The target was a chemotaxis protein from Aestuariivirga: MSHLPLPVLLSQLSHELGALQLMAADMEATVDDMIERHAGVLDARSIQNLQLLDILNQTLLALAQYAANTAALCSPEWKADGVATVHGITLASLAHRLSRGTGQAVKVEAESYELFSDA

The starting binder was a nanobody, numbered sequentially along its chain: EVQLVESGGGLVQAGDSLRLSCTASGRTGYYFLMAWFRQAPGKEREFVSVIDRVDGRTDYADSVRGRFSISADSAKNTVYLQMNSLKPEDTAVYYCAVDSSPYPVLLRGEEEYDHWGQGTQVTVSS

All structures and binding effects described here were predicted by computation, and none was measured in an experiment.

## Step 1: D55Y and P102M

The substitutions D55Y in CDR2 and P102M in CDR3 were predicted to impair binding severely. In the starting design, binder P102 rested against target R97, while D55 grazed target H15. The variant could not be placed reliably on the target, so its contacts offered no explanation, and the starting design remained the current lead.

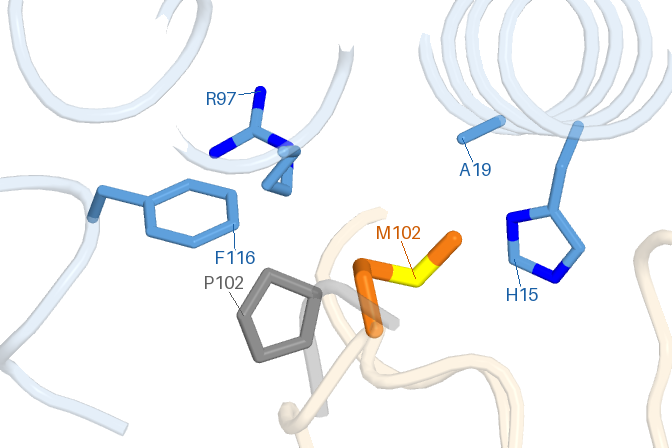
P102M overlaid on the earlier pose, with the old side chain in gray, the new one in orange, and target H15, A19, R97 and F116 in blue. In every panel, a dashed line is a polar contact in that particular model; the text goes by what most predictions agree on, which may be fewer bonds.

## Step 2: R53S and P102F

With R53S in CDR2 and P102F, predicted binding was weaker. Binder R53 had lain against target L22, and serine may have been too short to replace the aliphatic stretch of arginine. Without a dependable pose, that effect could not be separated from the added bulk at position 102.

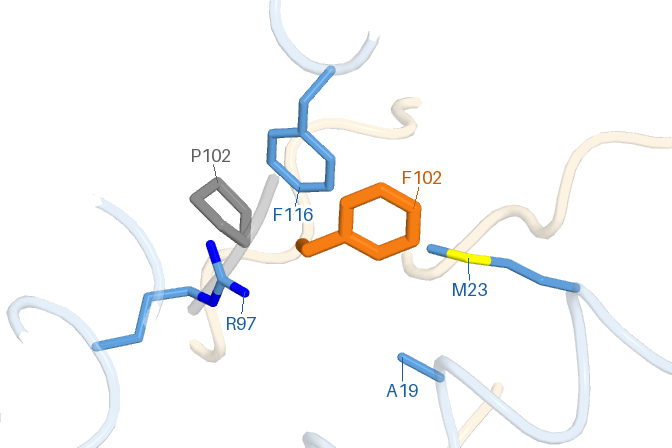
P102F overlaid on the earlier pose, with target A19, M23, R97 and F116.

## Step 3: G29F and R53L

A variant combining G29F in CDR1 with R53L was expected to be a weaker binder. The backbone of binder G29 had donated a hydrogen bond to target D26, perhaps from a conformation that suited glycine, and the R53 side chain beside target L22 was again replaced. No reliable pose emerged to test either explanation.

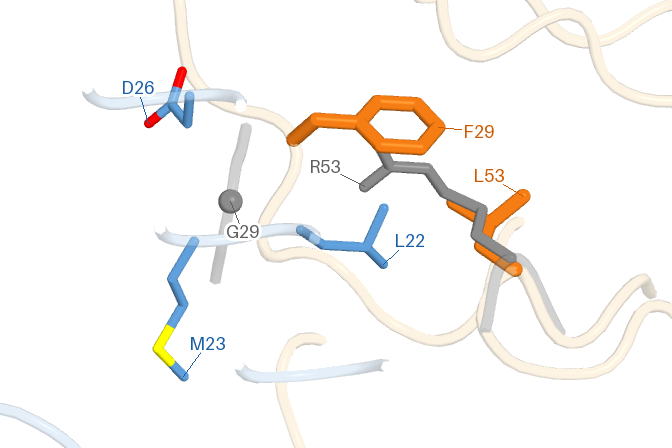
G29F and R53L overlaid on the earlier pose, with target L22, M23 and D26.

## Step 4: P102L and P104M

Replacing two CDR3 prolines through P102L and P104M was predicted to improve binding, and the variant became the current lead. In a shifted pose, binder L102 kept the contact with target R97, reached V108 and formed a backbone hydrogen bond to H15. Binder M104 extended along target S11, Q12 and H15, where proline had met only H15, and binder D52 also settled against that histidine. Longer, flexible nonpolar side chains probably covered this helical surface better, although neither substitution could be credited alone.

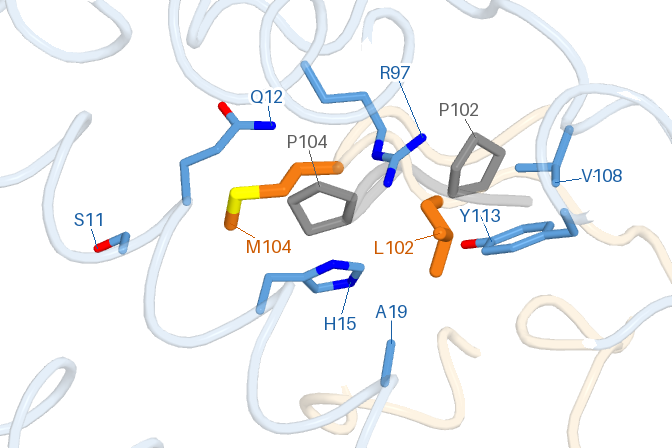
P102L and P104M with target S11, Q12, H15, R97 and V108.

## Step 5: R27V and S101W

The design carrying R27V in CDR1 and S101W in CDR3 was predicted to bind worse than the current lead. Valine, like arginine, only brushed target D26. Tryptophan spread across target K107, V108, E109 and A110, where serine had scarcely reached K107. The pose moved, adding contacts elsewhere but drawing binder D55 off target H15. The mostly added contacts did not explain the decline.

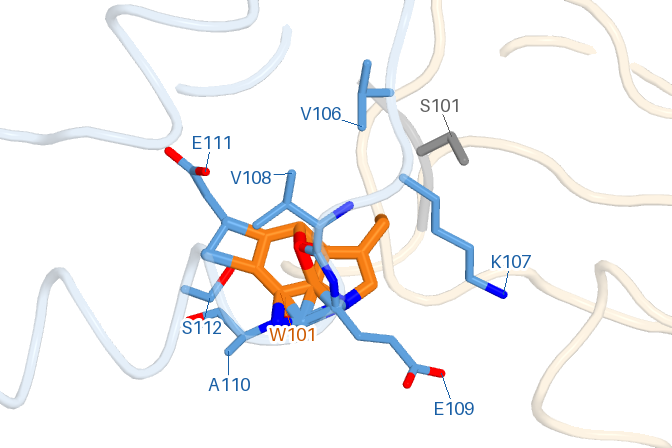
S101W with the target stretch from V106 to S112.

## Step 6: D99T and Y103T

Predicted binding was stronger with D99T and Y103T in CDR3, and both were carried forward. Binder position 99 gave up a salt bridge to target K107. Binder Y103 had hydrogen-bonded to target H96 and lain across H96, R97, Q104 and A105, whereas threonine retained only A105. In exchange, binder L102 gained packing against target A19 and a backbone-to-backbone hydrogen bond with V106. The threonines may therefore have helped indirectly, by letting the loop seat its leucine better.

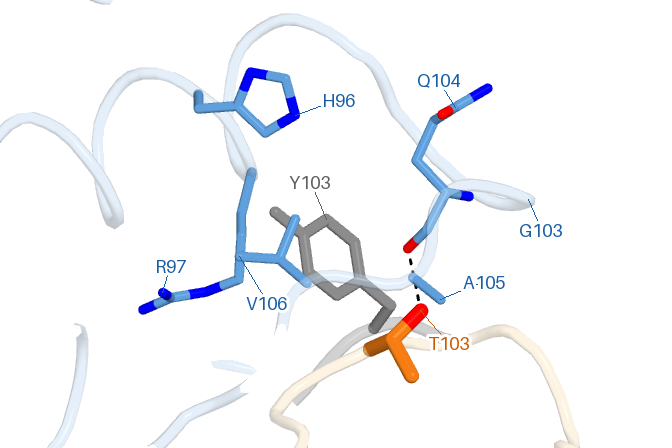
Y103T with target H96, R97, Q104 and A105.

## Step 7: Y31S and S101R

Together, Y31S in CDR1 and S101R were predicted to impair binding. Binder position 31 had no persistent target contact in either form, and arginine lost the faint contacts of serine with target V106, K107 and V108. As the pose moved, binder F32 exchanged target M23 for H15, G29 lost its hydrogen bond to target D26, and L102 left target A19. The cost thus appeared to arise away from the substituted residues.

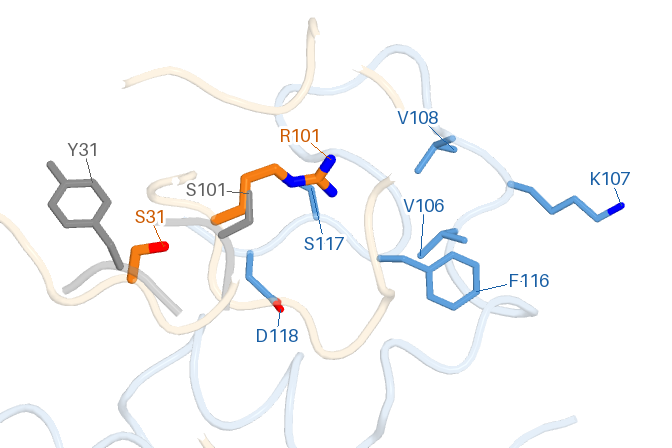
S101R and Y31S with target V106, K107, V108 and F116.

## Step 8: D55S and L102Y

Predicted binding was far weaker with D55S and L102Y. Binder L102 had engaged target A19, R97, V106 and V108, whereas D55 only skimmed target H15. A rigid aromatic ring may have fitted the leucine site poorly, but the variant had no trustworthy pose and D55S could also have contributed.

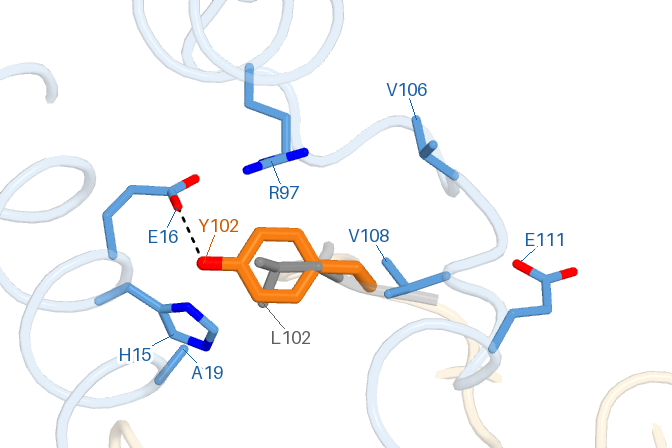
L102Y with target H15, A19, R97, V106 and V108.

## Step 9: S100Q and E111M

The CDR3 substitutions S100Q and E111M left predicted binding essentially unchanged and were not retained. Binder S100 had rested on target V108, while glutamine made a backbone-to-backbone hydrogen bond there and lay against target E109. Binder Y30 gained contact with target M23, and binder position 111 stayed clear of the interface. The extra contacts brought no evident benefit.

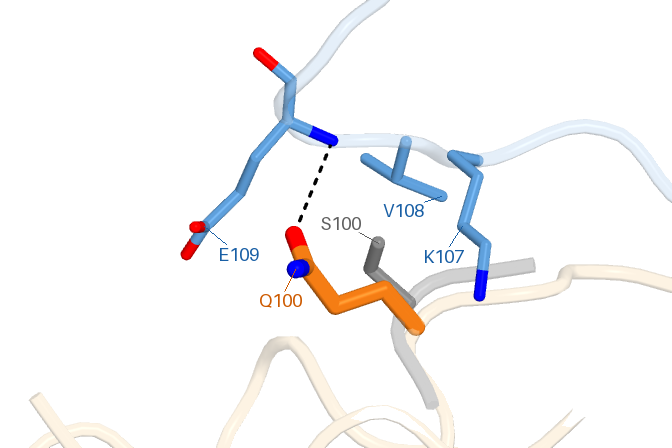
S100Q with target K107, V108 and E109.

## Step 10: S101P and L102P

The variant with S101P and L102P was expected to be a weaker binder. Restoring proline at binder position 102 left only a faint contact with target R97, and P101 had no lasting partner. In the altered pose, binder F32 moved from target A19 and M23 to H15, and T103 left target A105. Adjacent prolines, which restrict the backbone and lack amide hydrogens, plausibly disrupted the fit of the loop.

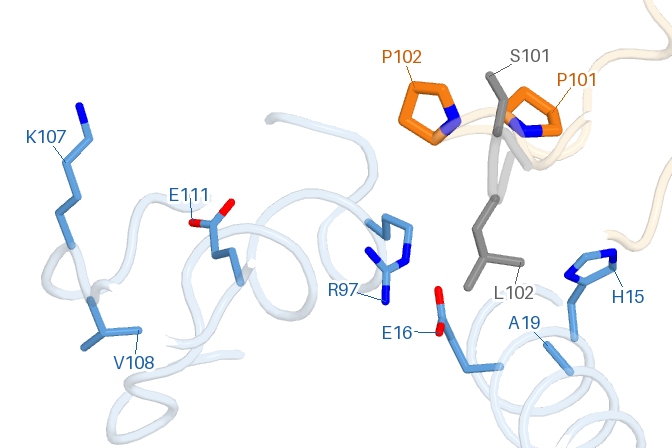
L102P and S101P with target A19, R97, K107 and V108.

## Step 11: Y30F and S101M

With Y30F in CDR1 and S101M, the design was predicted to bind about as well as the current lead, which was kept. Phenylalanine made fuller contact with target M23 than tyrosine had, but binder M101 found no stable partner and E112 lost its backbone hydrogen bond to target K107. These small gains and losses may have cancelled.

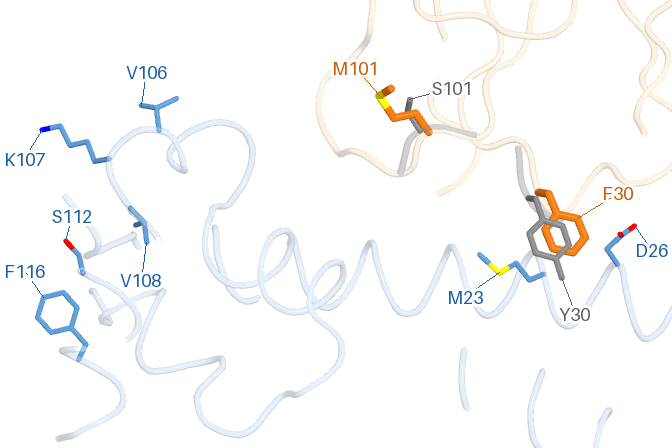
Y30F and S101M with target M23, D26, K107 and V108.

## Step 12: S100F and D114W

Introducing S100F and D114W into CDR3 was predicted to impair binding greatly. Binder D114 had formed a salt bridge with target K107, although it also sat near the like charge of target E109. Tryptophan removed that charge, and phenylalanine may have crowded target V108, which serine had contacted. Both explanations remained tentative because no convincing pose was found.

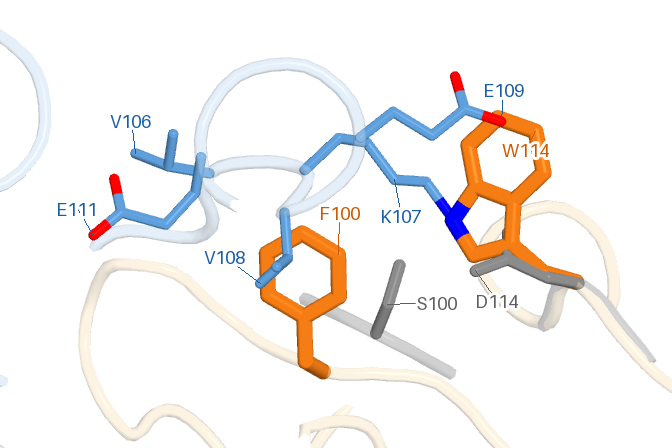
S100F and D114W overlaid on the earlier pose, with target K107, V108 and E109.

## Step 13: S101I and M104P

Predicted binding was weaker after S101I and M104P. Isoleucine lay against target A105 and K107, while the restored proline kept target Q12 and H15 but traded S11 for T102. Binder T103 lost target A105, and binder E112 lost its hydrogen bond to target K107. The result was consistent with a benefit from the reach of methionine along the helix, without isolating it.

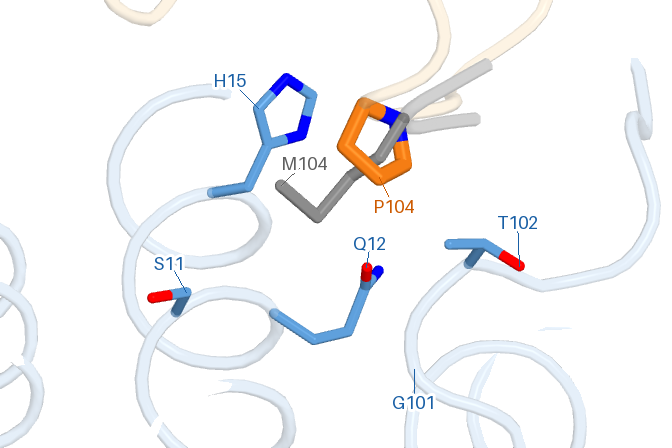
M104P with target S11, Q12, H15 and T102.

## Step 14: S101T and E112F

The CDR3 pair S101T and E112F had little effect on predicted binding and was not adopted. Threonine held no regular contact, and phenylalanine grazed target Y113 in place of the backbone hydrogen bond to K107. The pose shifted, breaking the bond between binder L102 and target V106 and the salt bridge between binder D114 and target K107. These polar links therefore seemed dispensable.

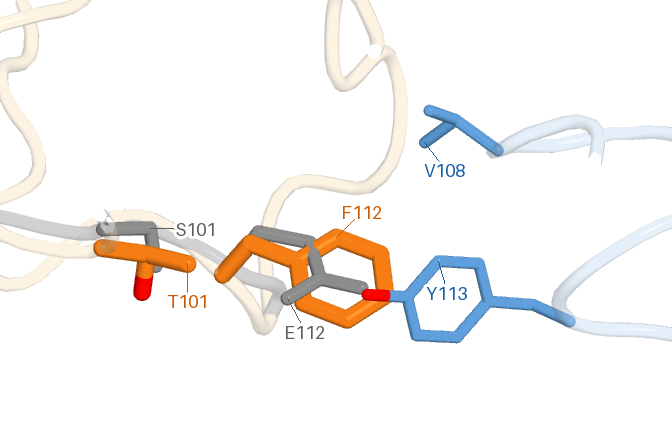
S101T and E112F with target V108 and Y113, the earlier binder overlaid on the new pose.

## Step 15: G26E and L102S

The design with G26E in CDR1 and L102S was predicted to bind worse. Serine lost the packing of leucine against target A19 and R97 and only brushed V106 and V108, probably because it offered too little nonpolar surface. Binder E26 lost the slight contact of glycine with target D26, possibly through charge repulsion, and binder T28 no longer hydrogen-bonded to that aspartate. A new contact between binder L107 and target A105 did not compensate.

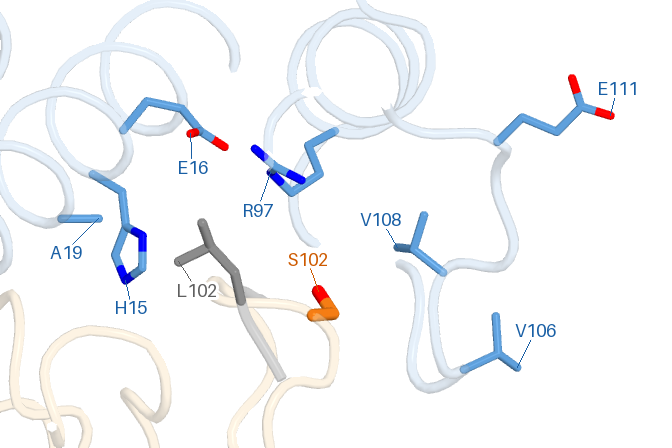
L102S with target A19, R97, V106 and V108.

## Step 16: F32V and D55E

Combining F32V in CDR1 with D55E gave what was expected to be a much weaker binder. Binder F32 had covered the hydrophobic target patch of A19, L22 and M23, whereas valine hardly reached the helix. Binder E55 settled against target H15, but in the shifted pose D52 lost its packing there, and L102 lost target A19 and V106. Uncovering the patch was a likely cause, although the longer acid may have shared responsibility.

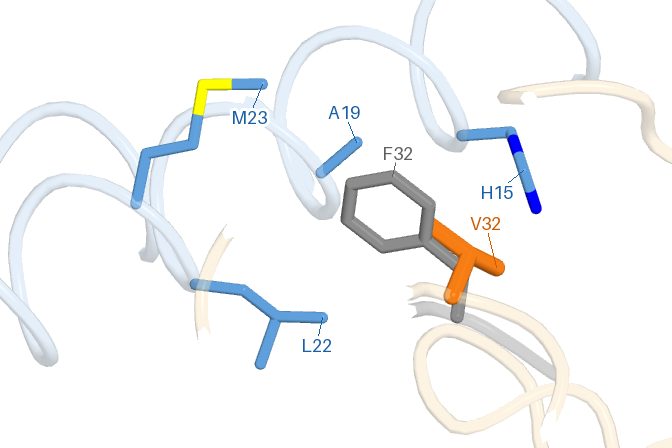
F32V with target H15, A19, L22 and M23.

## Step 17: L33Q and S101R

The substitutions L33Q in CDR1 and S101R were predicted to improve binding, giving a new current lead. Neither new residue contacted the target consistently. The pose shifted, and binder L102, T103 and E112 lost their respective links to target V106, A105 and K107, so the contacts did not explain the gain. S101R had accompanied a decline with Y31S in step 7, which suggested that its partner mattered, perhaps through the shape of CDR1.

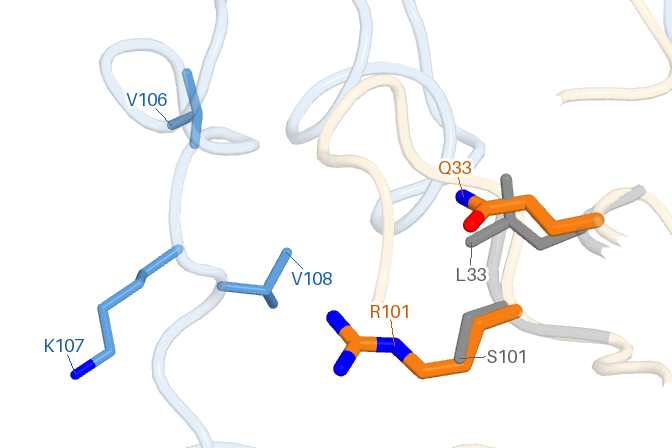
S101R and L33Q with target V106, K107 and V108.

## Step 18: L102Y and M104P

With L102Y and M104P, the design was predicted to bind far worse. Tyrosine kept target A19 and R97, reached L115, and hydrogen-bonded to H15 and E16. Proline, however, only grazed target Q12, where methionine had spanned S11, Q12 and H15, and the shifted pose cost binder T28 its bond to target D26. Accommodating the ring, shortening residue 104, or both may have outweighed the new contacts.

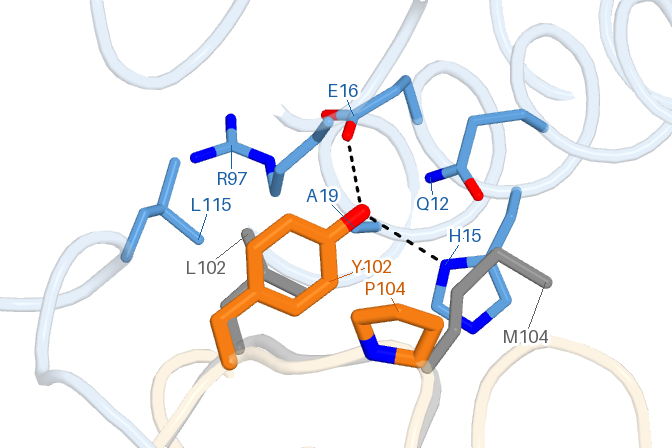
L102Y and M104P with target Q12, H15, E16, A19 and R97, the earlier binder overlaid on the new pose.

## What the predictions favored

The best design came from step 17 and carried L33Q, D99T, S101R, P102L, Y103T and P104M. It was predicted to bind far better than the starting nanobody, with moderate confidence in the modelled interface.

Its sequence was: EVQLVESGGGLVQAGDSLRLSCTASGRTGYYFQMAWFRQAPGKEREFVSVIDRVDGRTDYADSVRGRFSISADSAKNTVYLQMNSLKPEDTAVYYCAVTSRLTMVLLRGEEEYDHWGQGTQVTVSS

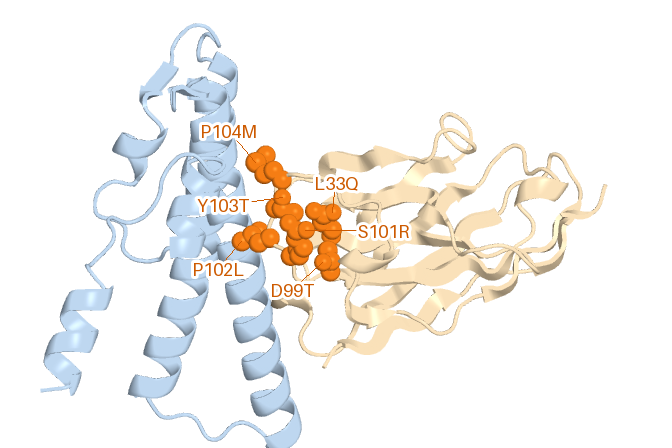
The final complex, with the target in pale blue, the binder in pale orange and the side chains that differ from the start as orange spheres.

The predictions favored a binder that covered the target helix from S11 to D26. In CDR3, this meant leucine at 102 between target A19 and R97, and a long, flexible methionine at 104 along target S11, Q12 and H15. In CDR1, aromatic F32 covered target A19 and M23, either tyrosine or phenylalanine served at 30, and T28 and the G29 backbone hydrogen-bonded to target D26. In CDR2, D52 hydrogen-bonded to target H15, compact V54 lay over target H15, G18 and A19, and the long R53 side chain met target L22.

The predictions disfavored pairs that replaced binder L102 with tyrosine, serine or proline, restored proline at 104, shrank F32, altered R53 or D55, or placed large aromatics at both 100 and 114, although no substitution was tested alone. Extra contacts with target V106 to A110 brought no reliable gain, so preserving nonpolar packing on the helix and the hydrogen bonds to target H15 and D26 appeared more valuable than enlarging the interface.